# Editing a nanobody against a bacterial DUF3717 protein

The target was a bacterial DUF3717 domain-containing protein, of which the sequence used may represent one domain. The site comprised a helical surface, mixing charged and hydrophobic side chains, and its adjoining loops.

Target sequence: MAATITREQITAALERCCNANPASGPGHKLHPDASRMADLFGVMLRHGRHAVELAAVEPDIQEAINRWAAD

Starting nanobody (VHH): QVQLQESGGGLVQTGGSLRLSCKASGRTDNIIWMAWSRQAPGKQREFVASIIWIDDETYYSGSVKGRFTVSRDNAKETVYLQMNDLKPEDSAVYYCAAWITVYENGDTEPYLYWGRGTQVTVSS

Folding the sequences together gives this model.
Amino acid sequence: MAATITREQITAALERCCNANPASGPGHKLHPDASRMADLFGVMLRHGRHAVELAAVEPDIQEAINRWAAD
Amino acid sequence: QVQLQESGGGLVQTGGSLRLSCKASGRTDNIIWMAWSRQAPGKQREFVASIIWIDDETYYSGSVKGRFTVSRDNAKETVYLQMNDLKPEDSAVYYCAAWITVYENGDTEPYLYWGRGTQVTVSS
Repeated sequence: MAATITREQITAALERCCNANPASGPGHKLHPDASRMADLFGVMLRHGRHAVELAAVEPDIQEAINRWAAD
Repeated sequence: QVQLQESGGGLVQTGGSLRLSCKASGRTDNIIWMAWSRQAPGKQREFVASIIWIDDETYYSGSVKGRFTVSRDNAKETVYLQMNDLKPEDSAVYYCAAWITVYENGDTEPYLYWGRGTQVTVSS
């Protein structure tokens, strides 16, 4: 059933990752998982997309979203 | 560099309201979103609300939806959190966060900044 990833889902995962890792590495860069999710989020914002097909998402980005997903 | 300064916290009775402000200063050219999180003693920091800078789309945690409203002022790089119908469980230090992109070394780089926090205490 999880054929798409929505802005709401990726935002929730980003927020969970950022809240769990508030002291980001030197220079205030995002946690690596957050950086991967931010890449996808940026593409969605640029194209005005509120959802993307799961199959079109790079595997390491899918893995990052899964690690931080809320159930 | 970027600094975030929260203000507006304080002591309020159950059912009361407060409005928090967070001003971003420094290199704020490309804010992507700003958000509010909170942390009560002995608990993990938790998401409260966020606003996407390009289209003002907002997101809320379930515990505050309907009671809190996030908004922003384009001219001042400032985000607000209007907190209504406050409950003792809303007591926490509230932190402002900003996801900002900066052009460096031929590339656009994302950064996450946090404020120092402002205390909100809701009494019975």

All structures and binding effects described here came from computation, and none was measured. Residues were numbered sequentially along each chain, without an antibody numbering scheme.

In the starting model, the binder's CDR2 met target R7, E15, F41 and L45, while CDR3 ran along the target loop from G27 to L30. Framework residues reached target E15, N19 and P22. Each mutant was made from, and compared with, the best design so far, termed the working design.

## 1. W33->K + D55->E

This mutant was predicted to bind worse than the starting design and was discarded. In CDR1, W33 had only grazed target E15 and F41, whereas K33 formed a salt bridge with the first and packed against the second. Binder position 55 kept its salt bridge to target R7. However, binder S50 lost its hydrogen bond to target E15, and binder W99 left target A38 and F41, losses that may have outweighed the new charge pair.

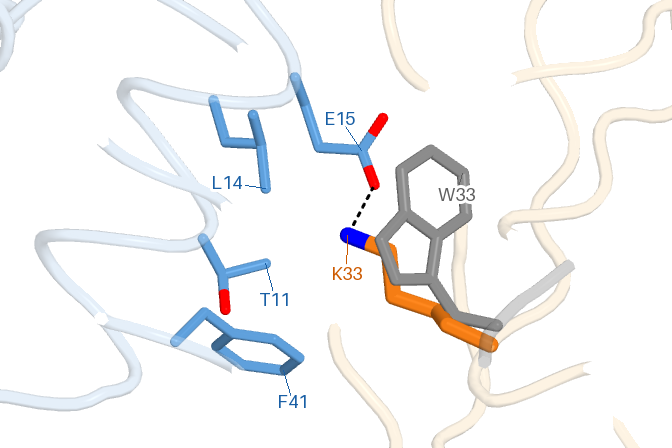
W33->K near target T11, L14, E15 and F41, with the old side chain in gray, the new one in orange and target residues in blue. These views use one predicted model apiece and draw its polar contacts as dashes; the text counts only contacts that most of the models share.

## 2. P110->W

The mutant scored above the starting design and became the working design. In CDR3, proline had rested against target L30 alone. Tryptophan kept that contact, reached target A38 and hydrogen-bonded to target D39, probably helped by its larger surface and its ring NH, a donor that proline lacks. Elsewhere, binder W33 and W99 replaced S50 as hydrogen-bond partners of target E15.

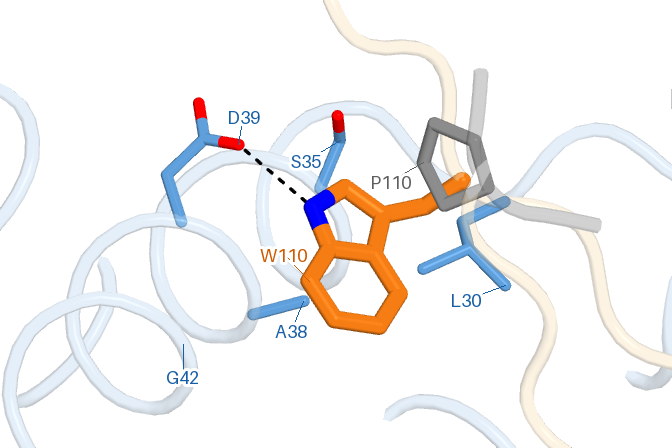
P110->W beside target L30, S35, A38, D39 and G42.

## 3. W33->Y + Y59->W + Y113->F

Predicted binding was about the same, so the working design stood. Binder Y33 retained the hydrogen bond to target E15 and the packing against target F41. In CDR2, W59 covered target R7, E8 and T11 as tyrosine had, and in CDR3, F113 stayed against target H28. The exchanged aromatic rings apparently did much the same work.

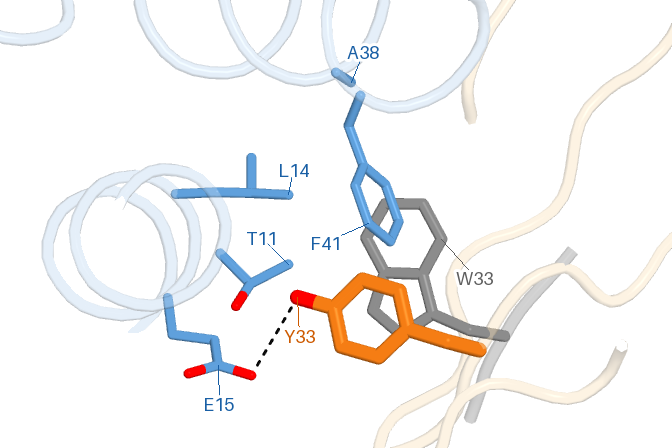
W33->Y with target T11, L14, E15, A38 and F41.

## 4. S50->P + Y113->F

By the model, this mutant was less likely to bind, and neither edit was kept. In CDR2, S50 had brushed target T11, while P50 packed against target L45. Binder F113 still met target H28. Hydrogen bonds from binder W33 to target E15 and binder S37 to target N19 disappeared. Proline, which constrains the backbone and lacks an amide hydrogen, was the likelier cause, although it was not tested alone.

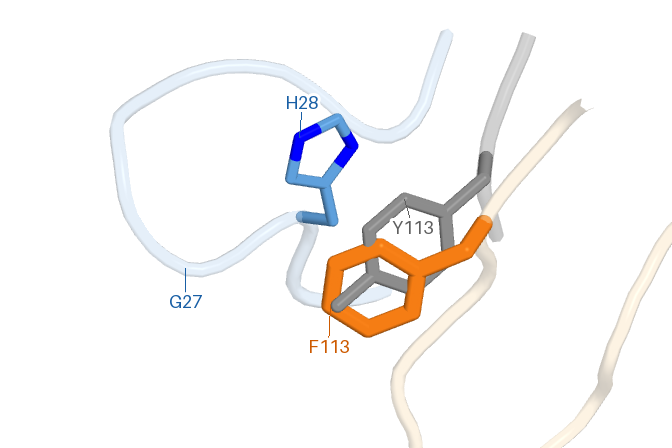
Y113->F next to target G27 and H28.

## 5. I52->M + E57->R + Y111->R

The combination scored far below the working design and was dropped. In CDR2, M52 kept target L45 but lost target F41, and R57 gave up the salt bridge to target R7 and the hydrogen bond to target H50. In CDR3, R111 remained on the target loop, hydrogen-bonding to its G27 backbone. The binder shifted on the target, losing hydrogen bonds to target E15 from W33 and to target N19 from S37. Reversing the charge opposite target R7 plausibly contributed.

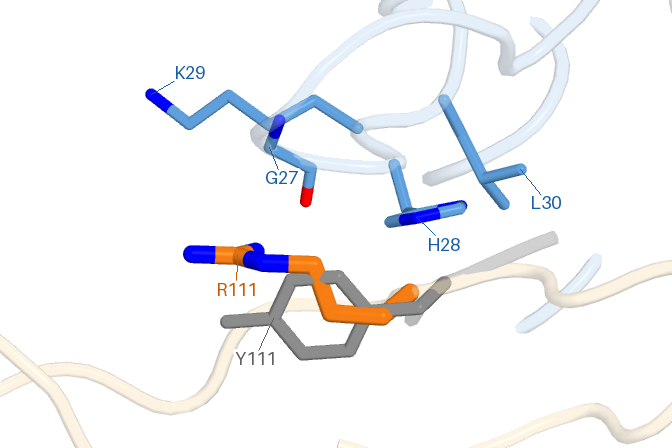
Y111->R alongside target G27, H28, K29 and L30.

## 6. Y59->Q

This edit left predicted binding essentially unchanged and was not retained. Binder Y59 had lain across target R7, E8 and T11, whereas glutamine packed against E8 and hydrogen-bonded to T11. The polar contact may have compensated for the missing ring. The hydrogen bond from binder E57 to target H50 also lapsed, without evident cost.

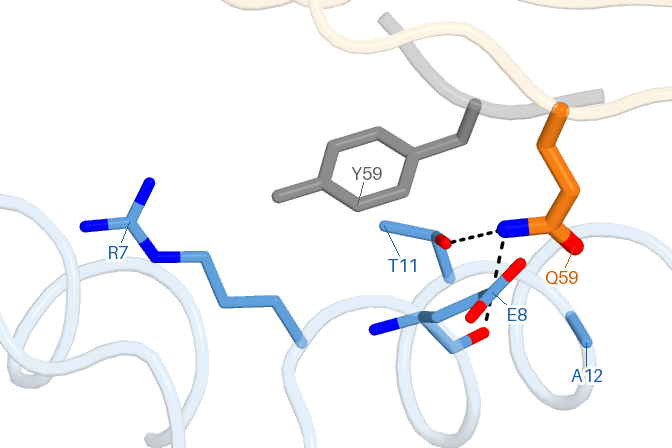
Y59->Q facing target R7, E8, T11 and A12.

## 7. W99->L

The mutant was predicted to bind better and was carried forward. In CDR3, W99 had contacted target L14, E15, C18 and L30, with a hydrogen bond to E15, and leucine kept only L30. Meanwhile, binder I32 gained packing against target F41, and binder S50 took over from W33 in hydrogen-bonding to target E15. The smaller side chain may have let its neighbours settle more favorably, since its own contacts did not explain the gain.

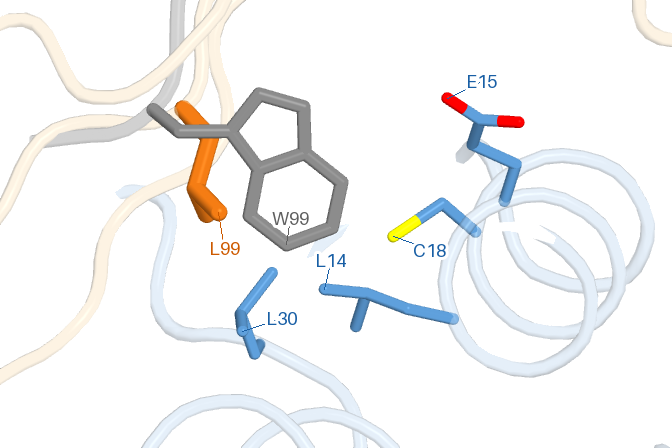
W99->L among target L14, E15, C18 and L30.

## 8. Y59->N

This mutant scored about level with the working design, which stayed in place. Tyrosine had packed against target E8 and T11, but the shorter asparagine scarcely reached them. Together with the glutamine result, this suggested that ring packing at binder position 59 contributed little.

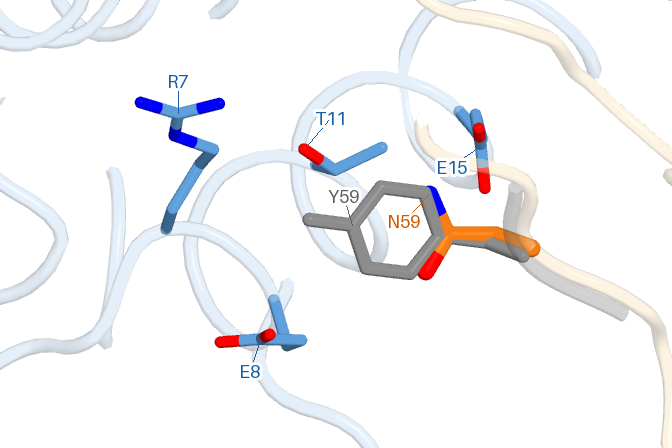
Y59->N near target R7, E8, T11 and E15.

## 9. E109->Q + W110->M + Y113->T

These CDR3 edits made binding far less likely, by the model, and were rejected. Binder Q109 lost the salt bridge to target K29, and binder T113 hardly reached target H28. Binder W110 had packed against target L30, A38, D39 and G42, with hydrogen bonds to D39 and the L30 backbone, but methionine retained only A38. Position 110 lost the most, though its share of the damage was not isolated.

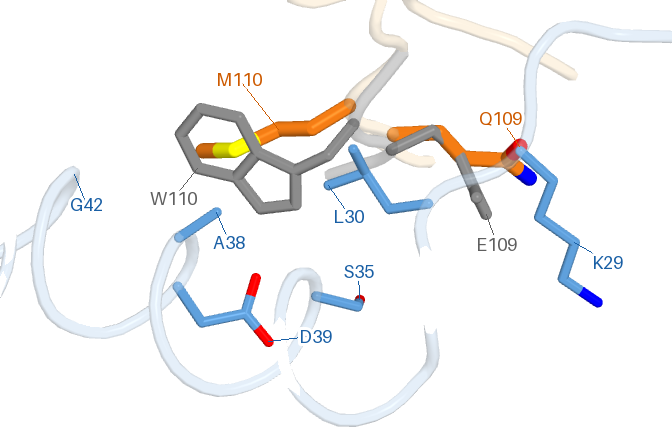
W110->M + E109->Q with target K29, L30, S35, A38, D39 and G42.

## 10. I52->L + E57->L

The pair was predicted to bind worse and was set aside. Binder L52 preserved the packing against target F41 and L45. Binder L57 made no lasting contact, forfeiting the salt bridge to target R7 and the hydrogen bond to target H50. Because that hydrogen bond had been lost harmlessly before, the salt bridge seemed the more important loss.

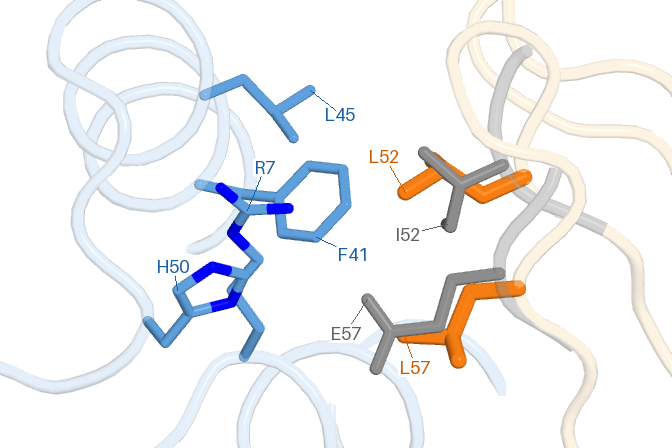
I52->L + E57->L beside target R7, F41, L45 and H50.

## 11. W33->N + T101->E

This mutant scored above the working design and replaced it. Binder N33 surrendered the tryptophan's packing against target L14, E15 and F41. In CDR3, however, E101 formed a salt bridge with target R46, where threonine had found no stable partner, and framework R45 gained contact with target N19. The new charge pair offered a plausible explanation, but relief of crowding at position 33 could not be excluded.

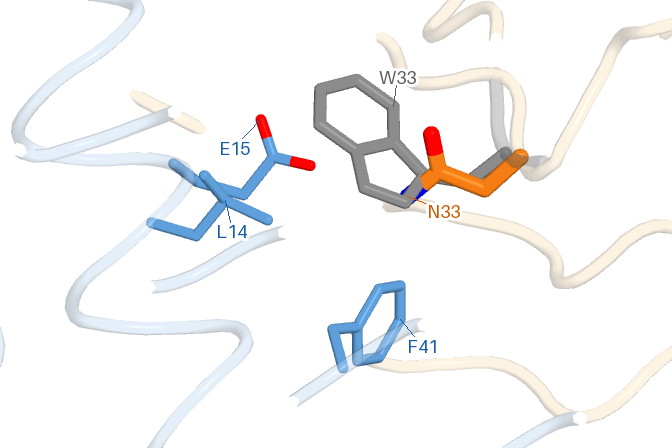
W33->N next to target L14, E15 and F41.

## 12. D107->V

By the model, the mutant was about as likely to bind as the working design, and it was not adopted. Neither aspartate nor valine at this CDR3 position made a persistent target contact, which probably explained why removing the charge mattered so little.

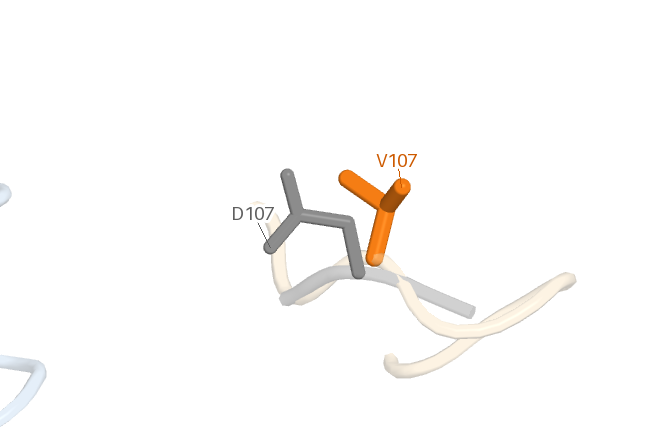
D107->V, with no target residue close enough to be drawn.

## 13. Y103->I + Y111->S

Predicted binding held steady, and both tyrosines were retained. In CDR3, I103 lost the hydrogen bond to target R46. Binder S111 exchanged packing along target G27, H28 and K29 for a hydrogen bond to the G27 backbone, while binder N33 gained one to target E15. Either the rings were dispensable or the new bonds offset their removal.

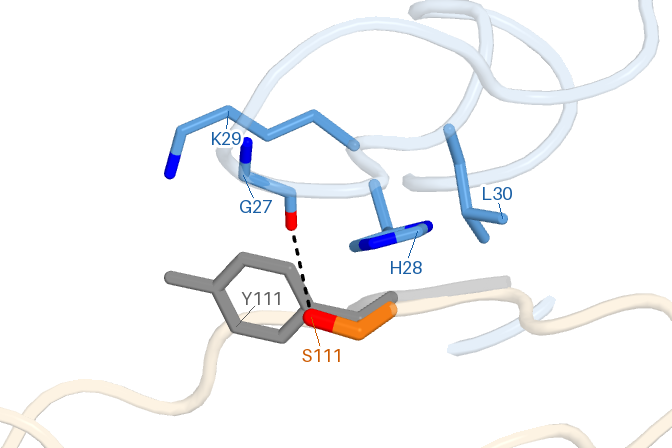
Y111->S beside target G27, H28, K29 and L30.

## 14. M34->T + W110->H + L112->M

The mutant was more likely to bind, by the model, and all three edits entered the working design. Binder H110, which like tryptophan has a ring NH, kept the hydrogen bond to target D39 and added one to the target A38 backbone, despite packing less widely. In CDR3, M112 lost target L30 but kept target C18 and the backbone pairing with target H28, to which it gained another hydrogen bond. Position 34 in CDR1 had no regular target contact before or after. The added hydrogen bonding may have helped, but no single edit could be credited.

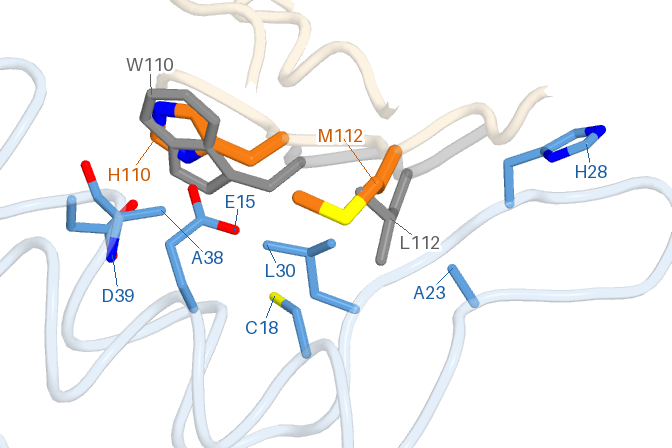
W110->H + L112->M among target E15, C18, A23, H28, L30, A38 and D39.

## 15. L99->F

This mutant was predicted to bind worse, so leucine stayed. Binder L99 had by now settled against target F41, whereas phenylalanine met target L14, L30 and A38. Binder N33 lost its hydrogen bond to target E15, binder F47 left target T11, and binder M112 lost its added bond to target H28. As with tryptophan, a bulky ring here appeared to make contacts at its neighbours' expense.

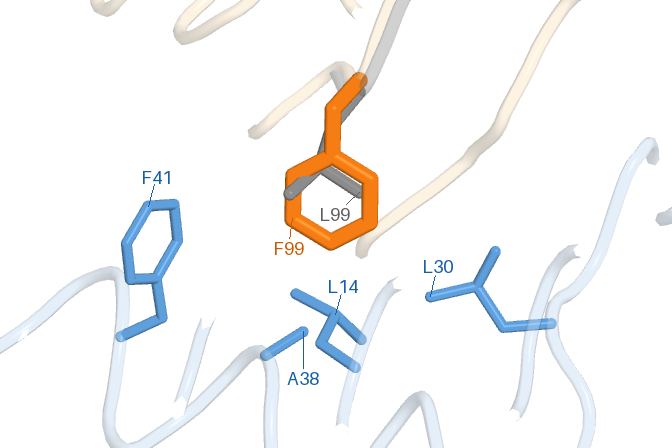
L99->F with target L14, L30, A38 and F41.

## 16. Y111->L

The mutant scored on a par with the working design and was not taken further. Binder Y111 had packed against target H28 and K29, and leucine held only H28. The salt bridge from binder E109 to target K29 also vanished, suggesting that this lysine was not an essential anchor.

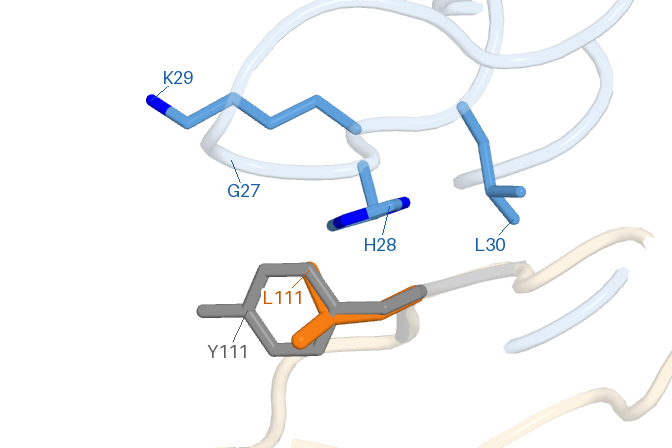
Y111->L near target G27, H28, K29 and L30.

## 17. Y113->L

No appreciable change in binding was predicted, and tyrosine remained. Leucine packed against target H28 as the ring had, so aromaticity seemed unnecessary here. Binder L99 gained contact with target A38, while binder H110 lost some packing and binder E109 again lost its salt bridge.

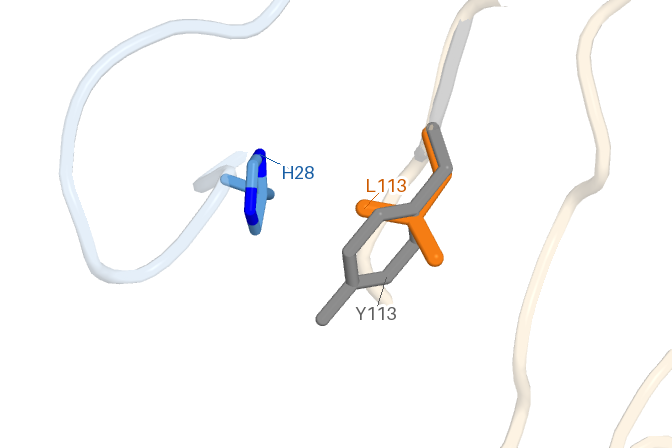
Y113->L next to target H28.

## The final design and the target's preferences

The best design overall was mutant 14, which carried W33->N + M34->T + W99->L + T101->E + P110->H + L112->M. It was predicted to bind far better than the start, and its interface was modelled with confidence.

Final sequence: QVQLQESGGGLVQTGGSLRLSCKASGRTDNIINTAWSRQAPGKQREFVASIIWIDDETYYSGSVKGRFTVSRDNAKETVYLQMNDLKPEDSAVYYCAALIEVYENGDTEHYMYWGRGTQVTVSS

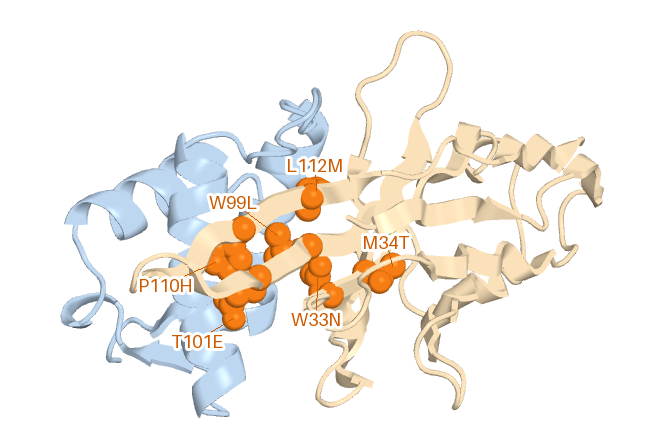
The final complex, with the target in pale blue, the binder in pale orange and side chains that differ from the start as orange spheres.

The predictions favored acidic binder residues opposite the target's arginines: D55 and E57 at R7, and probably E101 at R46. They also favored a ring with a hydrogen-bond donor at binder position 110, facing target A38 and D39, and leucine over aromatics at position 99. Binder I32 and I52 covered hydrophobic target F41 and L45, while binder M112 packed against target C18 and paired with the target H28 backbone. Small polar binder residues, N33 and S37, hydrogen-bonded to target E15 and N19, respectively.

Binder positions 59, 107 and 111 tolerated varied side chains, and 113 accepted leucine. The clearest thing to avoid was a bulky ring at 99. On the less direct evidence of combined edits, the predictions also disfavored lysine at 33, proline at 50, removal of the acid at 57 and loss of the hydrogen-bonding ring at 110.